Mutating a nanobody against a YkgJ family protein

The target is a YkgJ family cysteine cluster protein from Candidatus Bathyarchaeota archaeon.

Target sequence: MFRCIKCGRCCENTEMILLREDIERIASLGFNAEEFIVYSKGFYRLKNVDGRCVFLNPKTRLCSIYDWRPKGCRLYPIIYVIGSYFEEITVDNNCPQAHTIDDNDIRSASPQITDLVFNILREKVMYYKELGRRPKAPG

Starting nanobody, numbered sequentially along the chain: DVQLVESGGGVVQPGGSLRLSCVASGYTFRNSYLGWYRQAPGKEREKVAHIAYDGMINYADSAKGRFTISRDESKNTVYLQMNSLRPEDTAAYYCRAVEPESLDDYWGQGTLVTVSS

Co-folded model of the target and the binder:
Amino acid sequence: MFRCIKCGRCCENTEMILLREDIERIASLGFNAEEFIVYSKGFYRLKNVDGRCVFLNPKTRLCSIYDWRPKGCRLYPIIYVIGSYFEEITVDNNCPQAHTIDDNDIRSASPQITDLVFNILREKVMYYKELGRRPKAPG
Amino acid sequence: DVQLVESGGGVVQPGGSLRLSCVASGYTFRNSYLGWYRQAPGKEREKVAHIAYDGMINYADSAKGRFTISRDESKNTVYLQMNSLRPEDTAAYYCRAVEPESLDDYWGQGTLVTVSS
């Protein structure tokens, strides 16, 4: 059974992709979009400051929005990997607690991972082309 | 009913200090994201300072080094200590609390700060 030990390692040089719903939820907490979004490598992603996610509290090593994290962050360390001939749901061993993930954790996360990937690709097709620029703050 | 009530505004000379307080009733700040915003005449409301429930703080560039946000959960209060005040800090100052589970968004009615010589 997985338990986060609050090491902050997953927040170092994050590349986490944001859905529109992630952006809206975080903005509703009082964050301006430009404070936490960057366009990088074809996607809108969490911003890093000095090599760490903007939301990593340097004193506690915890995420300041932990329970409202992007969907990908809430599923971590269970991830979707695309290889040359293969796609799979697997566990990111950069997390020091990756070994505590059991089969039930993976089964529970698999539909959510699949849905996340589908929505990321759908939003890139539907939303990004329409704007063709950096995201604006919602509403 | 939820109410946020700001206090501590007033008239002060440039270089002076003020401490704003915001007290909640009917609502507890325990897991809230709290902020101070201001609106000068003819300007849009802007974030001045923001504090997460875990103590993570964000300041607007105009406030950094001069203003300090803090919270006291036992008094259900959030503070804004404003030092080295300038005429451009003249505005109505508003307290904001966001309950993240429901996304309920609460605002106070504001307290006026005037910085003039």

All structures and binding outcomes here are computed, and none is measured.

What's the binding verdict on Y33F, P100T and E101Y in round 1?

Prediction: Unfavorable, with much weaker binding. In the parent, here the starting nanobody, Y33 in CDR1 rests against target F31. In CDR3, P100 grazes target W68 and E101 has no steady partner. The variant cannot be placed reliably on the target, so its new contacts are unknown.

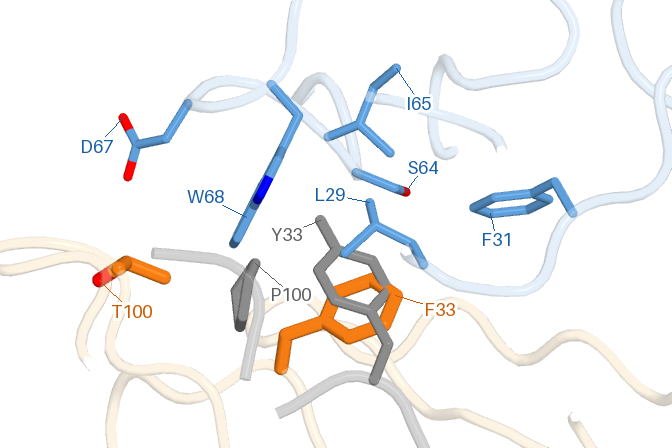
Y33F and P100T near target F31 and W68, with old side chains gray, new ones orange and target residues blue. In every panel, a dashed line is a polar contact in that particular model; the discussion ignores those that don't recur across predictions.

In what direction, if any, do F29I, E99H and P100R move binding in round 2?

Prediction: Sharply downward. Binder F29 and E99 have no lasting target contact, and P100 only brushes target W68. No trustworthy complex emerges, and those sparse contacts do not explain why. Losing a buried CDR1 aromatic or a stiffening proline might disturb the loops.

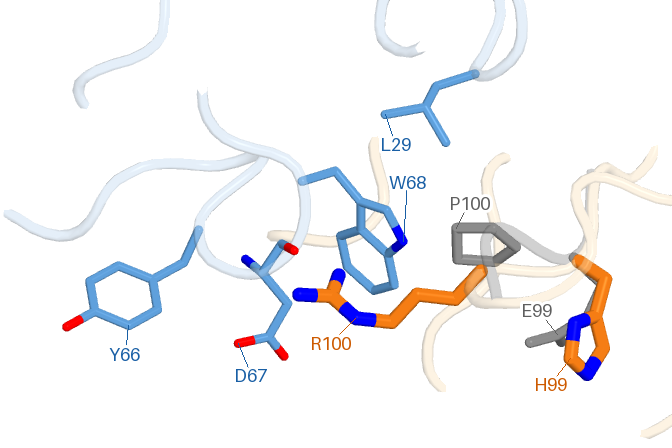
P100R and E99H laid onto the parent's pose, near target Y66, D67 and W68.

What's the binding outcome of E101R and L103Q in round 3?

Prediction: A large reduction. These CDR3 mutations reverse the charge of E101, which has no steady partner, and put a polar amide in place of the leucine touching target S28. The variant's position is uncertain, so neither can be singled out.

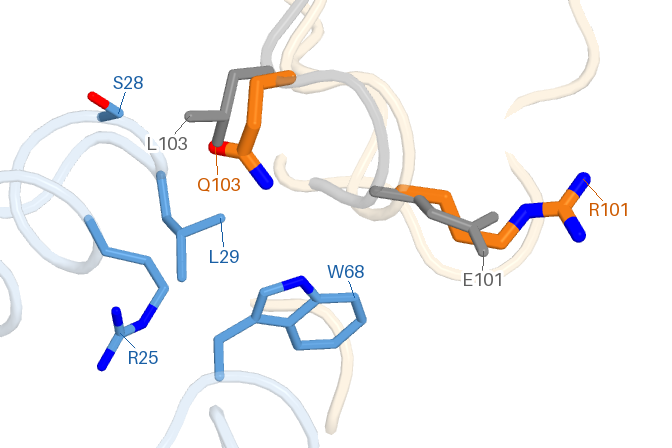
E101R and L103Q laid onto the parent's pose, near target R25, S28 and W68.

Do Y53W, R96L and E101D reduce the binder's affinity in round 4?

Prediction: Yes, affinity seems to fall steeply. Y53 in CDR2 lightly touches target S64, R96 in CDR3 skims target G30, and E101 holds nothing consistently. A larger ring, a lost positive charge and a shorter acid together yield no dependable complex, which such faint contacts do little to explain.

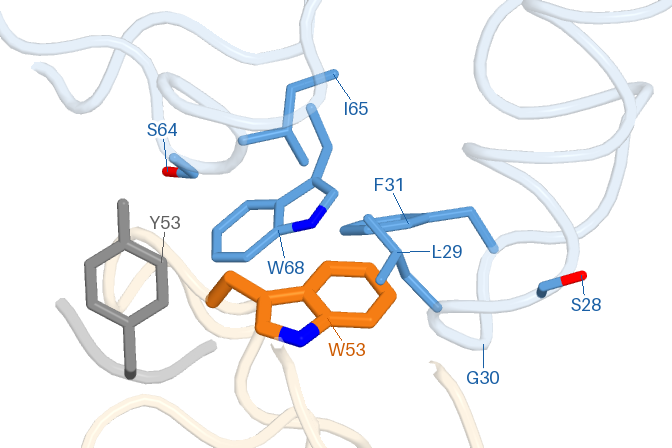
Y53W laid onto the parent's pose, with target S64, I65 and W68.

What's the verdict on Y33G and Y53D in round 5?

Prediction: Unfavorable, and by a wide margin. Glycine removes the ring lying against target F31, while aspartate puts a charge at the fringe of target S64. No clear binding position is found. Stripping aromatic surface from a partly hydrophobic patch is a plausible cause.

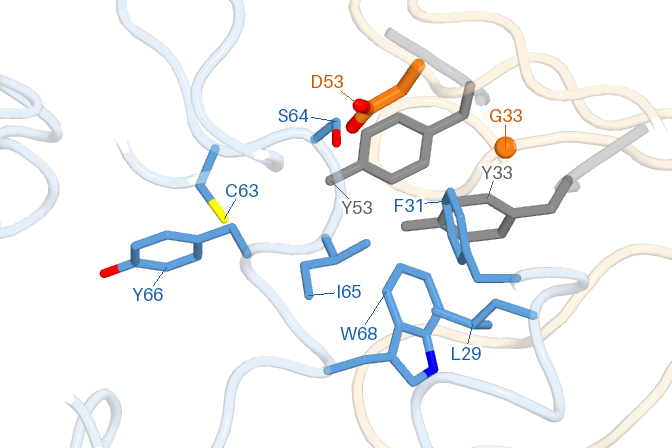
Y33G and Y53D near target F31, S64 and W68.

Which way, if any, do H50Q, D54Y and M56T move binding in round 6?

Prediction: Far downward. In the parent's CDR2, H50 meets target F31, D54 hydrogen-bonds to target S64, and M56 lies against target L56 and N57. The variant has no reliable placement, perhaps because a ring, a hydrogen-bonding acid and a long nonpolar chain are all replaced at once.

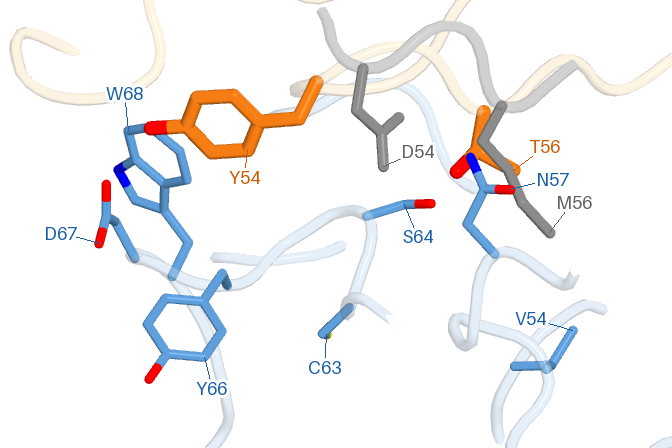
D54Y and M56T laid onto the parent's pose, near target N57 and S64.

What's the outcome of Y33K, H50I and M56Y in round 7?

Prediction: A large reduction in binding. Both binder rings touching target F31 are lost, one to a charged lysine that probably suits a nonpolar neighbor poorly. The flexible methionine beside target L56 and N57 also becomes a bulky ring. The complex is too uncertain to show which matters.

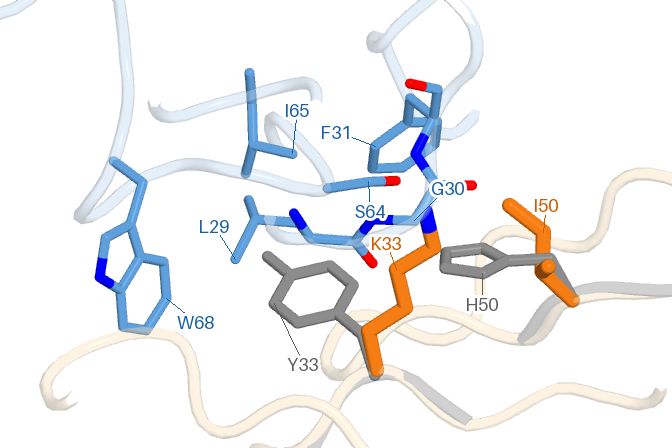
Y33K and H50I laid onto the parent's pose, around target F31.

Do Y53V and N58D reduce affinity in round 8?

Prediction: Yes, it seems to drop greatly. Valine shortens the binder's reach toward target S64, which Y53 only grazes, and aspartate adds a charge at a CDR2 position with no steady partner. The variant cannot be positioned with confidence, and the old contacts offer no clear reason.

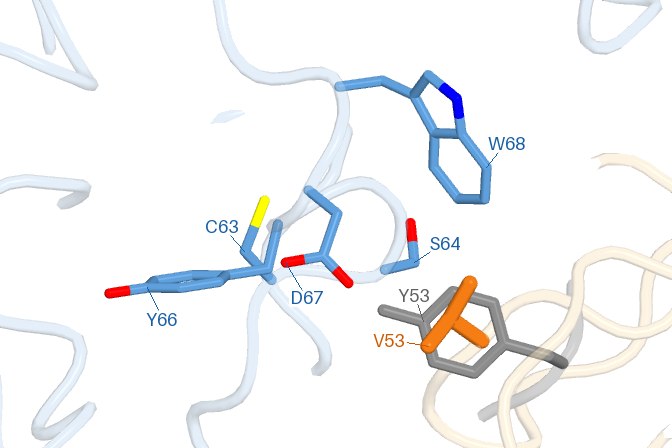
Y53V near target C63, S64 and Y66.

What's the binding verdict on Y53F, V98M and E101P in round 9?

Prediction: Unfavorable, with far weaker binding. Binder Y53 loses its hydroxyl near target S64, the compact V98 against target L29 becomes long and flexible, and proline constrains CDR3 at the noncontacting position 101. No convincing complex results, leaving the cause open.

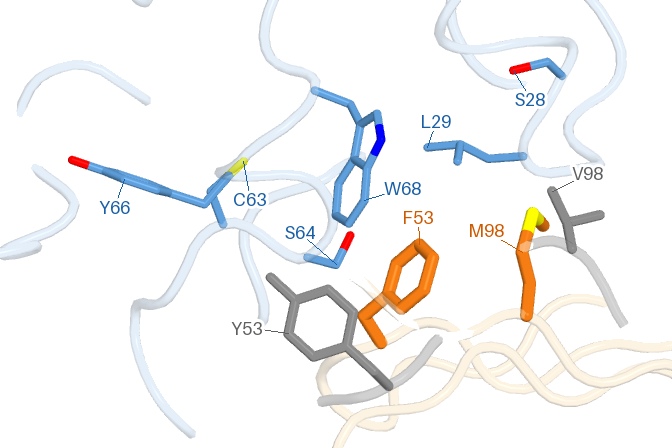
Y53F and V98M near target L29, S64 and W68.

In what direction, if any, do D54N, P100F and L103N move binding in round 10?

Prediction: Steeply downward. The binder's hydrogen-bond partner for target S64 loses its charge, the proline grazing target W68 becomes aromatic, and the leucine on target S28 becomes shorter and polar. With the variant's placement unresolved, their separate effects are unknown.

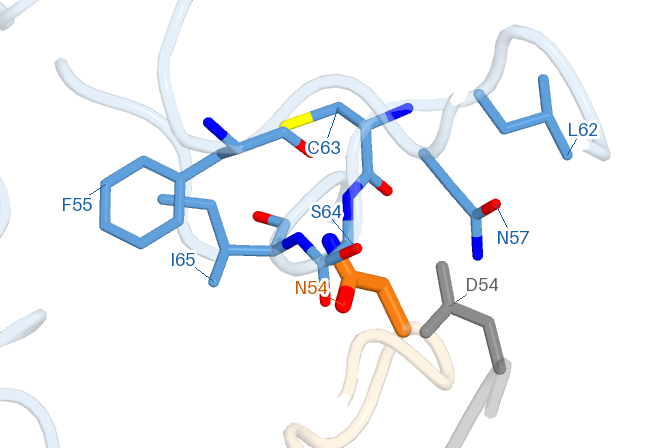
D54N laid onto the parent's pose, near target N57 and S64.

What's the binding outcome of Y33F and L103R in round 11?

Prediction: An improvement, and this variant becomes the parent. Where Y33 touched only target F31, F33 nestles among target L29, F31, I65 and W68, a nonpolar cluster that plausibly suits a ring without a hydroxyl. R103 trades leucine's contact with target S28 for one with W68 and a hydrogen bond to the D67 backbone, despite lying near the like charges of target R25 and R74.

Elsewhere, binder Y53 settles against target S64 and hydrogen-bonds to the C63 backbone, while framework K47 gains contact with target G30 but loses its salt bridge to E35. Neither mutation earns the credit alone, and Y33F also appeared in round 1 with different companions.

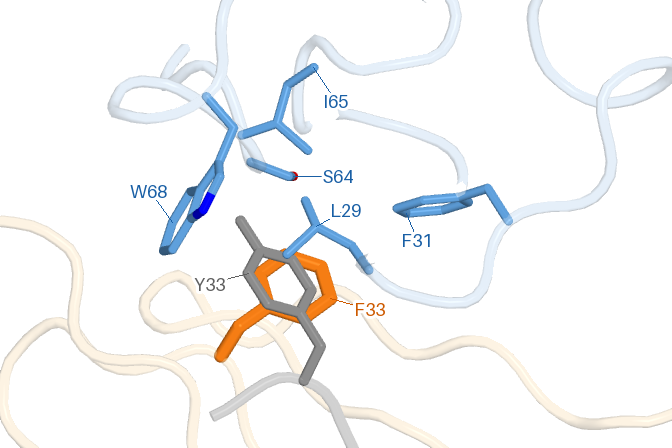
Y33F among target L29, F31, I65 and W68.

Do N31L and R96L reduce affinity in round 12?

Prediction: Yes, it seems to decrease greatly. In the new parent, N31 in CDR1 brushes target W68, and R96 hydrogen-bonds to the backbone of target S28. A leucine side chain cannot make that bond, which may contribute, though the variant gives no dependable complex to inspect.

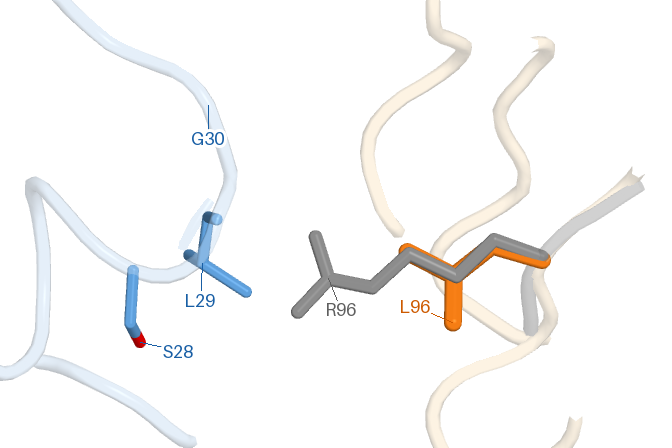
R96L laid onto the parent's pose, near target S28, L29 and G30.

What's the verdict on Y53W and P100Y in round 13?

Prediction: Unfavorable, with weaker binding. W53 keeps the hydrogen bond to the target C63 backbone, adds one to the S64 backbone, and leans on L62 and Y66 instead of S64. Y100 retains proline's contacts with target D67 and W68 and adds a hydrogen bond to D67. These apparently useful contacts do not explain the decline.

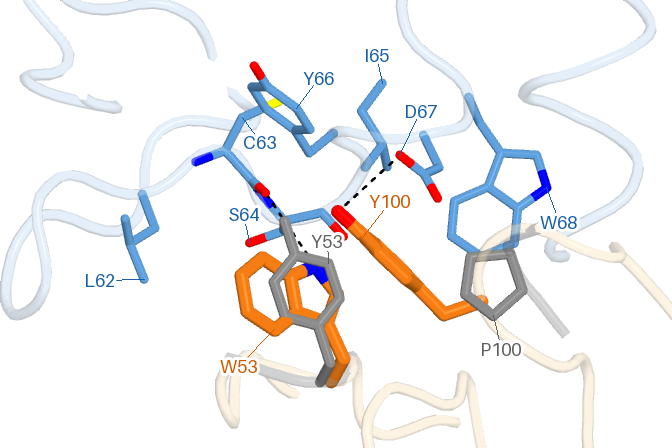
Y53W and P100Y along target L62 to W68.

Which way, if any, do N58G, V98I and P100Y move binding in round 14?

Prediction: Strongly upward, making this variant the parent. The nanobody shifts on the target. Y100 still lies against target D67 and W68, but now hydrogen-bonds to the backbone of Y66 and D67, and through its own backbone to W68. I98 keeps valine's nonpolar contact with target L29 and loses the one with W68. G58 gives up asparagine's hydrogen bond to target E35, while binder K47 regains its salt bridge there.

Binder F33 leaves target I65 and W68 and picks up G30, and binder A52 meets target F31. Since P100Y was also in round 13, the gain may depend on the combination and the shifted fit.

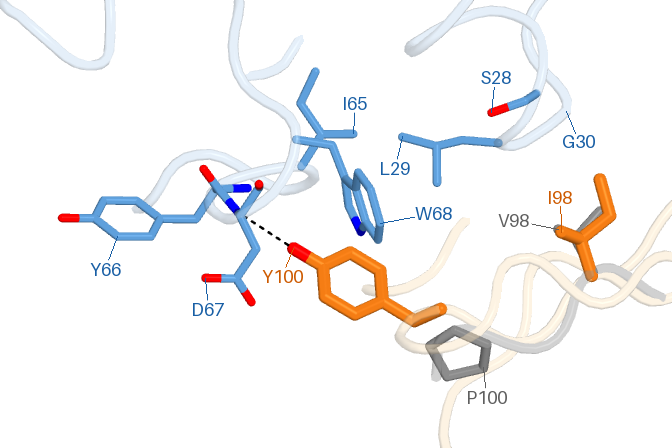
P100Y and V98I near target L29, Y66, D67 and W68, with the old binder laid onto the new pose.

What's the outcome of F33Y, Y53F and Y100R in round 15?

Prediction: A large reduction in binding. F33Y returns a hydroxyl to the ring against target L29, G30 and F31. Y53F removes the hydroxyl that presumably makes the parent's hydrogen bond to the target L29 backbone, and Y100R replaces the ring on target D67 and W68. Any could be costly, but the variant cannot be placed reliably.

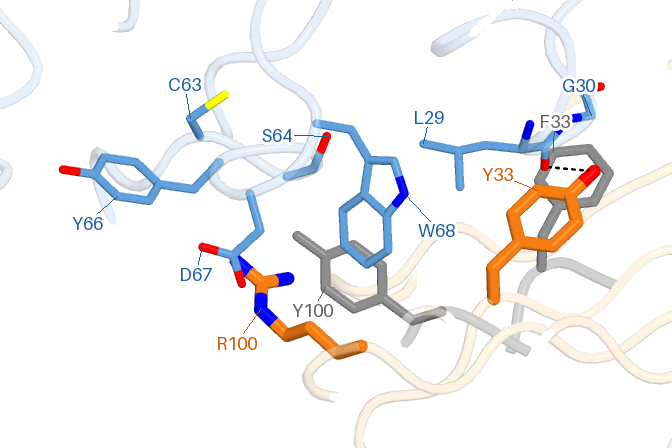
Y100R and F33Y near target L29, G30, D67 and W68.

Do Y100R and R103K reduce affinity in round 16?

Prediction: Yes, it seems to fall sharply. R100 forms a salt bridge with target D67 and still touches W68, but tyrosine's hydrogen bonds to Y66, D67 and W68 are gone. R103 had hydrogen-bonded to target S28 and lain against L29 and W68, whereas K103 only skims them. A new charge pair apparently cannot make up for these combined losses.

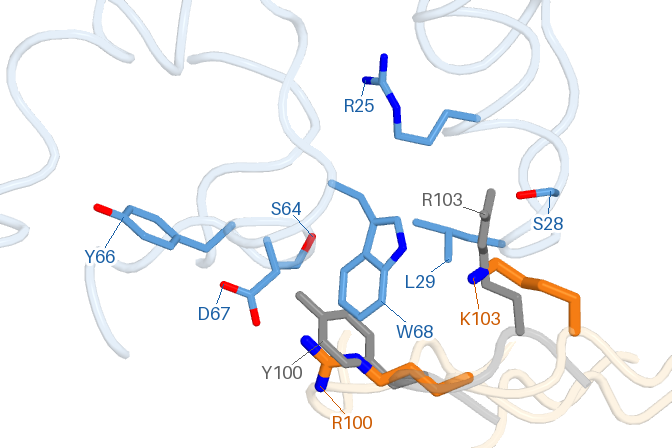
Y100R and R103K near target S28, L29, D67 and W68.

The best design overall comes from round 14 and carries Y33F, N58G, V98I, P100Y and L103R. It has a confidently modelled interface and is predicted to bind far better than the start.

Final sequence: DVQLVESGGGVVQPGGSLRLSCVASGYTFRNSFLGWYRQAPGKEREKVAHIAYDGMIGYADSAKGRFTISRDESKNTVYLQMNSLRPEDTAAYYCRAIEYESRDDYWGQGTLVTVSS

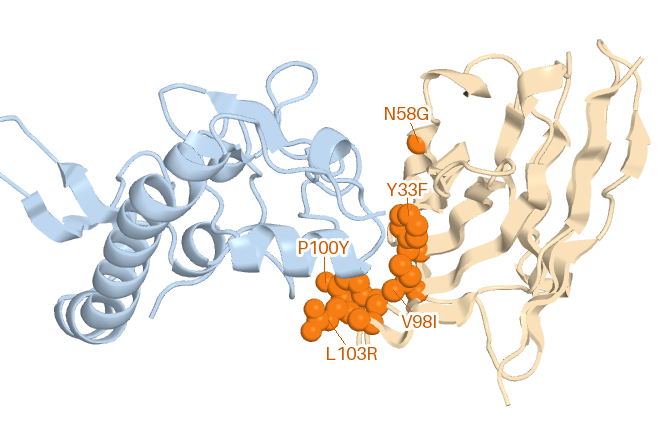
The whole final complex, with the target pale blue, the binder pale orange and side chains that differ from the start as orange spheres.

What does this target want from a binder?

The predictions favor nonpolar and aromatic cover for target L29, F31 and W68, edged with hydrogen bonds to exposed backbone. On the binder, that means phenylalanine at 33, a small alanine at 52 and isoleucine at 98 over the L29 to F31 stretch. Tyrosines combine a ring with hydrogen bonding, at 53 against target L29 and at 100 along Y66 to W68. Arginine at 103 spans target S28, L29 and W68. Around these, binder K47 supplies a positive charge for target E35, D54 hydrogen-bonds to target N57, and the nonpolar M56 rests on target N57 and P58. Glycine at 58 is part of the favored combination but has no steady contact.

The predictions discourage losing the ring at binder 33, replacing Y53 or R96, changing several CDR2 contacts at once, and swapping Y100 and R103 for arginine and lysine. Every variant altering E101 also fares badly, although it has no steady partner in the starting design. All these mutations come in groups, so the predictions support combinations more firmly than any single substitution.